# An antibody against a PemK/MazF family toxin

The surface this antibody covers joins a helix, a neighboring loop and several strands, where charged side chains lie among hydrophobic ones. It belongs to a type II toxin-antitoxin system PemK/MazF family toxin from Planctomycetota.

Target sequence: MPSTTTCKTGDVVLVRFPFTDLTTHKRRPVLVVSPNEFSARHGDIVIVPLTSRAQGREFQLDKWREAGLINPTWLKALIATVAESLVEKRLGSLHPKDEGKVASVLGTLIEAKFIG

Starting antibody Fv: VH: QVQLVESGGGSVQPGRSLRLSCEASGFTLRDYVMHWVRQPPGKGLEWVSSINLYSDITAYADSVKGRFTISRDNARNSLYLQMNSLRLEDTAFYYCAKLNLYYSPDDNGFDYWGQGTLVTVSS VL: QSVLTQPPSASGTPGQRVTISCSGSSSDFENYVIYWYQQLPGTAPKLLIYRNNNRPSGVPDRFSGSRSGTSASLAISGLRSEDEADYYCAASDEYDAYELVFGTGTKVTVL

In silico complex, binder last:
Amino acid sequence: MPSTTTCKTGDVVLVRFPFTDLTTHKRRPVLVVSPNEFSARHGDIVIVPLTSRAQGREFQLDKWREAGLINPTWLKALIATVAESLVEKRLGSLHPKDEGKVASVLGTLIEAKFIG
Amino acid sequence: QVQLVESGGGSVQPGRSLRLSCEASGFTLRDYVMHWVRQPPGKGLEWVSSINLYSDITAYADSVKGRFTISRDNARNSLYLQMNSLRLEDTAFYYCAKLNLYYSPDDNGFDYWGQGTLVTVSS
Amino acid sequence: QSVLTQPPSASGTPGQRVTISCSGSSSDFENYVIYWYQQLPGTAPKLLIYRNNNRPSGVPDRFSGSRSGTSASLAISGLRSEDEADYYCAASDEYDAYELVFGTGTKVTVL
């Protein structure tokens, strides 16, 4: 059975692109933002996609190299749930210096009254 | 001056083990994914293994999986390759390398390679 | 398949342009980016081109890389005797710095 690595919060992982059919071999880096227990219970992960196409500065990871990425990298202002089985490889983990930036981006996507 | 120096090569019989070391100076290994690349004498290059900054991600060529283990000691600025169950086809020069697989327009674009250490596996 | 095929040899006279091909046959090749290495006799490889077409500082602009489909090309314009070396392409996934595949190598001879 393939050793699908269990994803942890903050992991930077490579997933099959969730918006194309599985006949393409395109893969995209994403940041896991779901709690570990969510993944264990549901077989899914909540992710923020990562891109090498420039966005605003507030989306740019300062420590992208340390996170296992090979390009200057920006968070996309997008949140999605994907099956953990779509994870192909772990690239690294979000650097602690970028955590505040991720929190800020997530805060723009979810109204404060819906966060406990 | 940036320098990578490999050591630990030698001649061994099949089935034996060797441990290669690589010492870096002039830059800090801690900041980089590090690689081993080998080249049989008179033949082409073959990527062997890599290890991330934190040693929690490693990768291996299929030809060495289960037999070779990459490790690093960032405090000593050193990289290692433990080679077990050596085979005739493992005979090669082994290079320690910091490969520039990154796109960074403000970087100088360099990779760094050691001089290589010869491993000979023969009966 | 993750095989990078190069011609075994190429040659030219000083001042000429030499082109070396690097061909992949795997469906994953479209996700890969290409590097080129020069290896002078008795020395470690040296990076000439990274991420398809970028030159490290100090690499002359007579070396250029290009990429189209499942193939890539290194061009050496203004060929010089010191360019006599082995040349390797290599590929990695666009997003992955851990794994690399080297091509079969091309010996360039300056006549």

Structures and outcomes alike are computed, so read every effect on binding as a prediction. The prefixes H: and L: mark the antibody's heavy and light chains, and unprefixed residues are the target's. Numbering is sequential along each chain. Each variant is made from, and compared with, the best design so far, called the template.

## The helix edge and the strand face

Problem 1. What is H:Tyr54→Pro + L:Glu99→Phe predicted to do to binding?

Solution. Likely diminish it greatly. In the template, H:Tyr54 grazes Glu66 and His95, and L:Glu99 forms a salt bridge with Lys89. The variant cannot be placed reliably. Phenylalanine cannot supply that charge pair, and proline may distort CDR-H2.

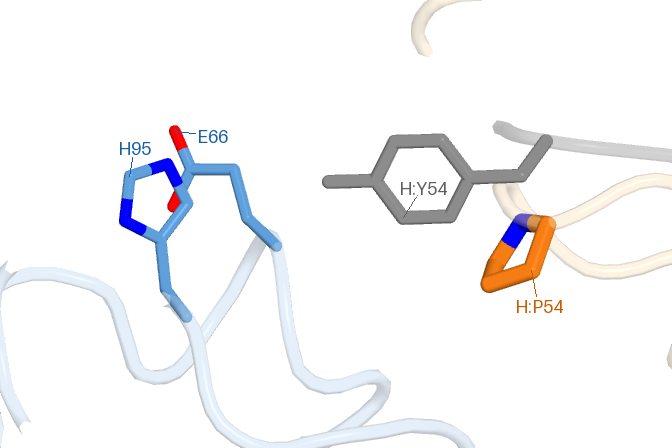
H:Tyr54→Pro beside Glu66 and His95, with the old side chain gray, the new one orange and target residues blue. In every panel, a dashed line is a polar contact in that particular model; the text follows the consensus of the predictions, so the two can differ.

Problem 2. Could H:Tyr32→Gln + L:Tyr95→Met boost predicted affinity for the target?

Solution. No, binding is predicted to weaken. H:Tyr32 brushes Arg65, while L:Tyr95 rests against Leu14 and Pro29 on the strands. The variant's position is uncertain, and losing either ring could be responsible.

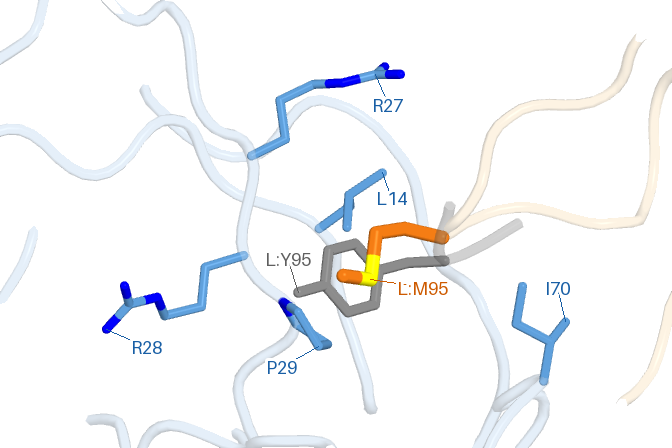
L:Tyr95→Met near Leu14, Arg27 and Pro29.

Problem 3. Classify the predicted effect of H:Asp31→Tyr + H:Tyr103→Leu + L:Tyr95→Ile on binding as increased, decreased or unchanged.

Solution. Decreased sharply, by prediction. H:Asp31 skims Arg65, H:Tyr103 shares a main-chain hydrogen bond with Ile70, and L:Tyr95 covers Leu14 and Pro29. With helix, loop and strand contacts altered together and no dependable model, the cause stays open.

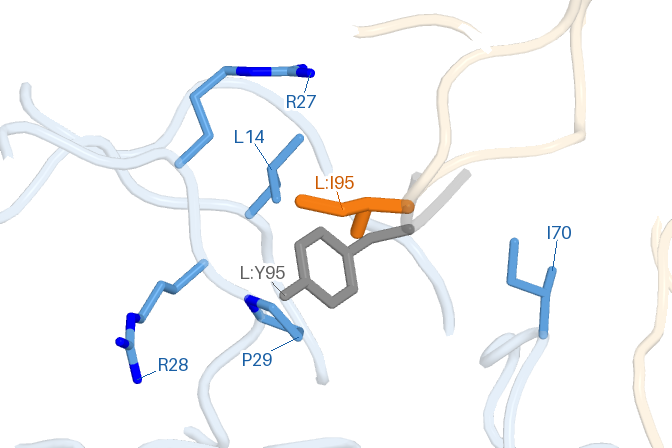
L:Tyr95→Ile near Leu14, Arg27 and Pro29.

Problem 4. What is H:Tyr103→Lys + L:Arg51→Val + L:Tyr95→Met expected to do to binding?

Solution. Likely nothing, so the template stays. H:Lys103 keeps the main-chain bond to Ile70, which needs no particular side chain, and lies against Ile70 and Asn71. L:Val51 gives up arginine's faint contact with those residues. L:Met95 keeps Leu14 and trades Pro29 for Arg27. Methionine's acceptance here suggests, without proving, that H:Tyr32→Gln is the liability in Problem 2.

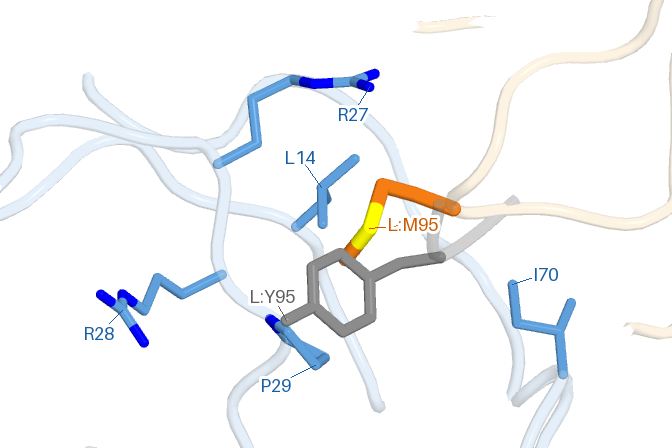
L:Tyr95→Met with Leu14, Arg27, Pro29 and Ile70.

Problem 5. Could H:Leu53→Thr + L:Glu30→Tyr + L:Asp93→Ile strengthen predicted binding?

Solution. No, binding is expected to weaken severely, and no trustworthy complex emerges. In the template, H:Leu53 leans on Glu66, L:Glu30 has no stable partner, and L:Asp93 pairs with Arg27. Removing that salt bridge is a plausible cost, though it is not tested alone.

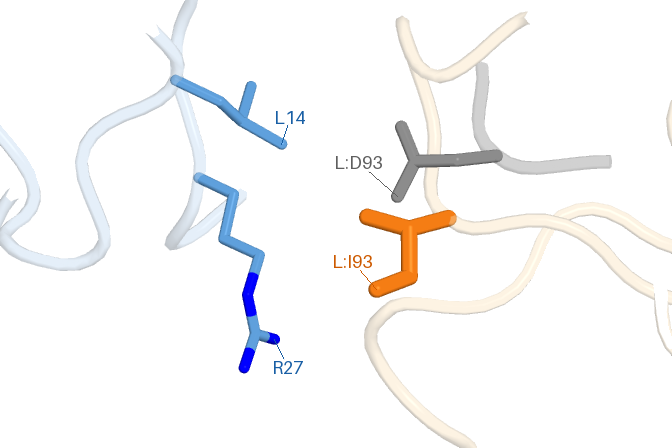
L:Asp93→Ile beside Leu14 and Arg27.

Problem 6. Is predicted binding increased, decreased or unchanged by L:Asp96→Pro?

Solution. Greatly decreased, by prediction. L:Asp96 forms a salt bridge with Lys89 and touches Leu91, whereas the variant has no clear placement. Proline removes both the charge and the backbone NH while restricting the chain's shape, so it may disturb CDR-L3 more widely.

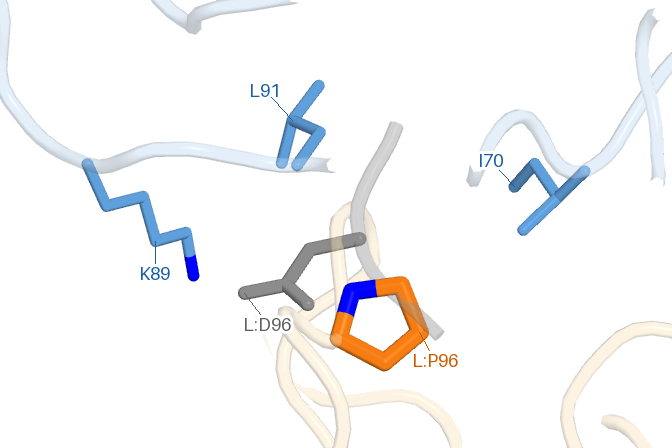
L:Asp96→Pro among Ile70, Lys89 and Leu91.

## The loop around Ile70

Problem 7. What is H:Leu101→Pro + L:Asp28→Thr predicted to do to binding?

Solution. Likely nothing. H:Pro101 settles against Ile70, which leucine only brushes, but the closer fit brings no evident benefit. Neither L:Asp28 nor L:Thr28 engages the target steadily. The starting design remains the template.

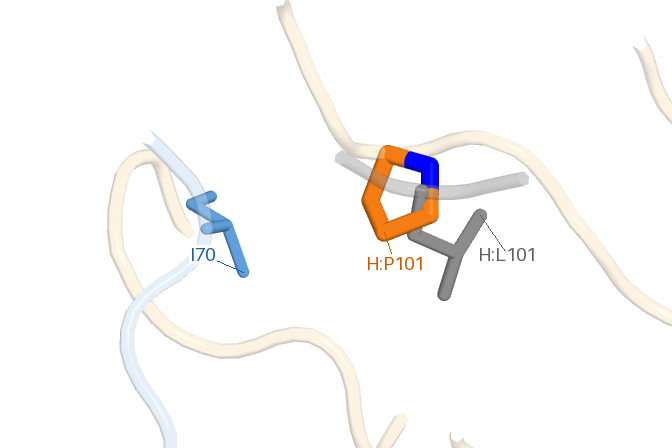
H:Leu101→Pro next to Ile70.

Problem 8. Could H:Tyr102→Gln boost predicted affinity for the target?

Solution. Yes, it is predicted to boost binding, and this variant becomes the template. In CDR-H3, glutamine retains tyrosine's packing against Arg65 and Ile70 and adds hydrogen bonds to the backbone of Arg65 and Leu69. Its slender amide probably suits the exposed main chain where helix gives way to loop. Nearby, H:Asp31 gains a backbone hydrogen bond with Arg65, and H:Tyr103 meets Trp64 and Pro72, although H:Asp107 loses its salt bridge to Arg65.

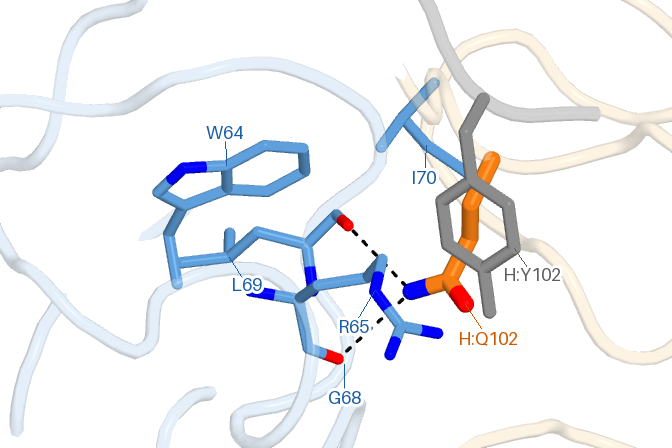
H:Tyr102→Gln with Trp64, Arg65, Leu69 and Ile70.

## The surfaces facing CDR-H2 and CDR-L3

Problem 9. Classify the expected effect of H:Tyr54→Phe + H:Ile57→Arg + L:Tyr95→Pro on binding as increased, decreased or unchanged.

Solution. A large decrease is expected. H:Tyr54 lightly touches Glu66 and His95, H:Ile57 sits against Arg90 and Leu91, and L:Tyr95 covers Leu14, Arg27 and Pro29. The new contacts are unresolved, but arginine may repel Arg90, and proline may sacrifice the ring's broad packing.

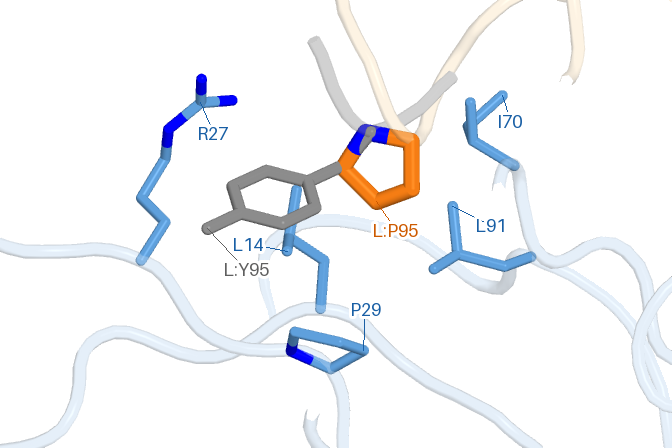
L:Tyr95→Pro, laid onto the template's pose, near Leu14, Arg27 and Pro29.

Problem 10. What is H:Leu53→Arg + H:Asp56→Trp + L:Tyr98→Phe predicted to do to binding?

Solution. Likely diminish it greatly. H:Leu53 contacts Glu66, H:Asp56 pairs with Arg90, and L:Tyr98 lies against Leu91 and hydrogen-bonds to its backbone. The variant finds no convincing fit. Losing the aspartate's charge or the tyrosine's hydroxyl could matter, as could the added bulk.

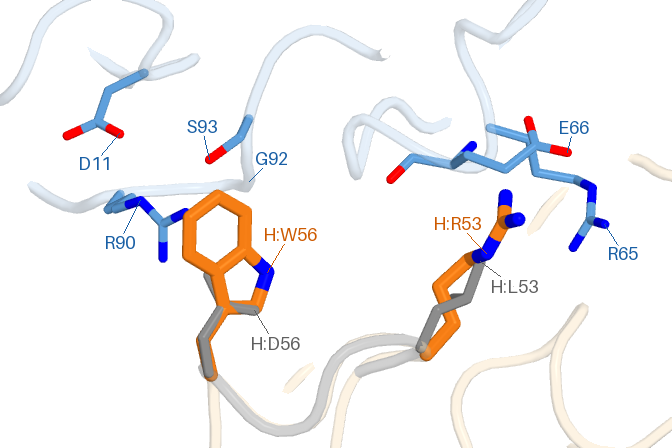
H:Leu53→Arg + H:Asp56→Trp, laid onto the template's pose, near Arg65, Glu66 and Arg90.

Problem 11. Could L:Asp96→Asn + L:Ala97→Pro strengthen predicted binding?

Solution. Yes, it is expected to, and both substitutions enter the template. L:Asn96 rests against Lys89 without aspartate's salt bridge, while L:Glu99 regains its own bridge to that lysine. L:Pro97 presses on Ile70, which alanine scarcely reaches. Proline may add hydrophobic contact and steady the loop, but neither substitution can be credited alone. The charge of L:Asp96 appears dispensable here, pointing toward backbone shape as the trouble in Problem 6.

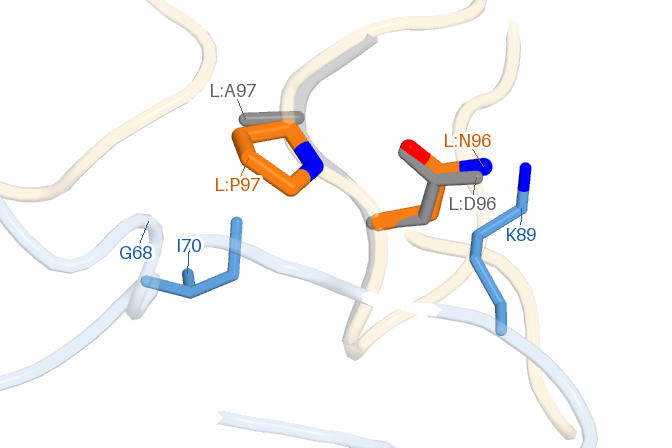
L:Asp96→Asn + L:Ala97→Pro with Gly68, Ile70 and Lys89.

Problem 12. Is predicted binding increased, decreased or unchanged by H:Ile57→Val + L:Asn96→Ser + L:Tyr98→Trp?

Solution. Decreased, by prediction. The shorter H:Val57 only grazes Arg90 and Leu91, and L:Ser96 likewise loosens against Lys89. L:Trp98 preserves the Leu91 packing and hydrogen bond and also reaches Gly68. Elsewhere, Arg27 gains contact with L:Asn31 but loses a salt bridge with L:Glu94. The thinner packing may outweigh the gains.

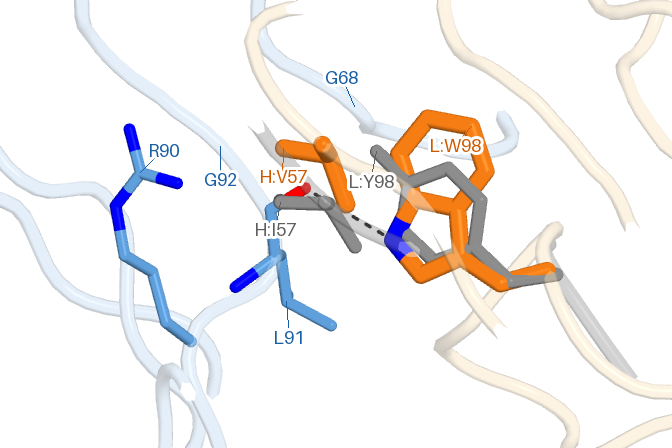
H:Ile57→Val + L:Tyr98→Trp with Gly68, Arg90, Leu91 and Gly92.

Problem 13. What is L:Glu94→Trp expected to do to binding?

Solution. Likely diminish it. Glutamate's salt bridge with Arg27 gives way to a glancing contact with Ile70. The large ring apparently finds little to cover, and its bulk may matter as much as the missing charge.

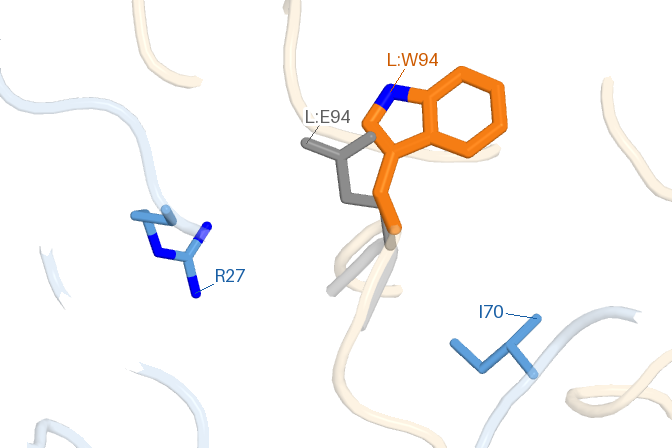
L:Glu94→Trp with Arg27 and Ile70.

Problem 14. Could H:Leu53→Met + H:Ser55→Gly + L:Val33→Ile boost predicted affinity for the target?

Solution. Yes, binding is predicted to strengthen, and all three are kept. H:Met53 extends leucine's contact with Glu66 to Arg65, perhaps through its longer, flexible side chain. The other two positions make no lasting target contact before or after, but could help by shaping their loops. The L:Glu94 bridge to Arg27 disappears, so it seems not to be essential.

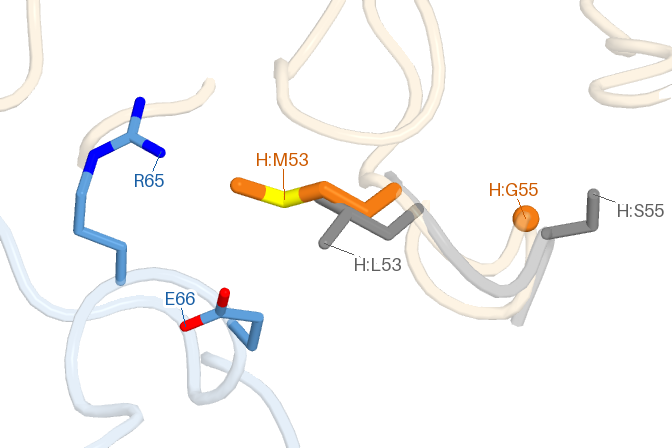
H:Leu53→Met + H:Ser55→Gly beside Arg65 and Glu66.

## The whole interface

The best design carries H:Leu53→Met + H:Ser55→Gly + H:Tyr102→Gln + L:Val33→Ile + L:Asp96→Asn + L:Ala97→Pro. It is predicted to bind far better than the start, and its interface is modeled with confidence.

Final sequence: VH: QVQLVESGGGSVQPGRSLRLSCEASGFTLRDYVMHWVRQPPGKGLEWVSSINMYGDITAYADSVKGRFTISRDNARNSLYLQMNSLRLEDTAFYYCAKLNLQYSPDDNGFDYWGQGTLVTVSS VL: QSVLTQPPSASGTPGQRVTISCSGSSSDFENYIIYWYQQLPGTAPKLLIYRNNNRPSGVPDRFSGSRSGTSASLAISGLRSEDEADYYCAASDEYNPYELVFGTGTKVTVL

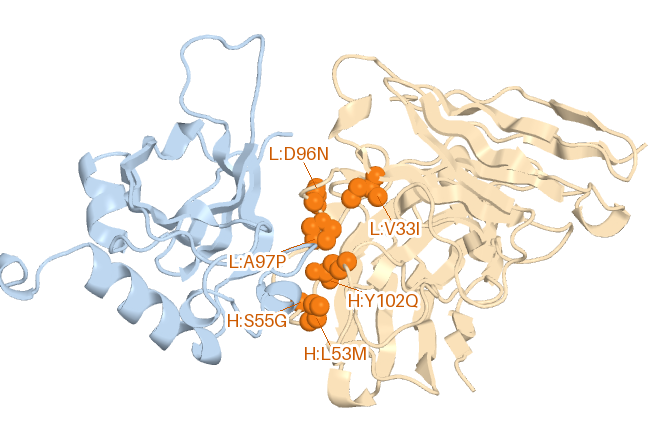
The final complex, with the target pale blue, the antibody pale orange and side chains that differ from the start as orange spheres.

At the helix and loop, the predictions favor hydrogen bonds to the target's backbone, most clearly from the amide of H:Gln102, while the main chains of H:Asp31 and H:Tyr103 add further bonds nearby. Packing surrounds these bonds: flexible H:Met53 on Arg65 and Glu66, aromatic H:Tyr103 on Trp64 and Pro72, and compact L:Pro97 on Gly68 and Ile70.

On the strands, they favor acidic partners for basic residues: H:Asp56 for Arg90, L:Asp93 for Arg27 and L:Glu99 for Lys89. Substantial side chains cover the hydrophobic spots, with L:Tyr95 over Leu14 and Pro29, and H:Ile57 and L:Tyr98 over Leu91. These preferences are less certain, since they rest on combined substitutions.

The predictions disfavor proline at L:96 and tryptophan at L:94, each tested alone, along with combinations that replace those acidic partners with hydrophobic residues or shorten the side chains at H:57 and L:96.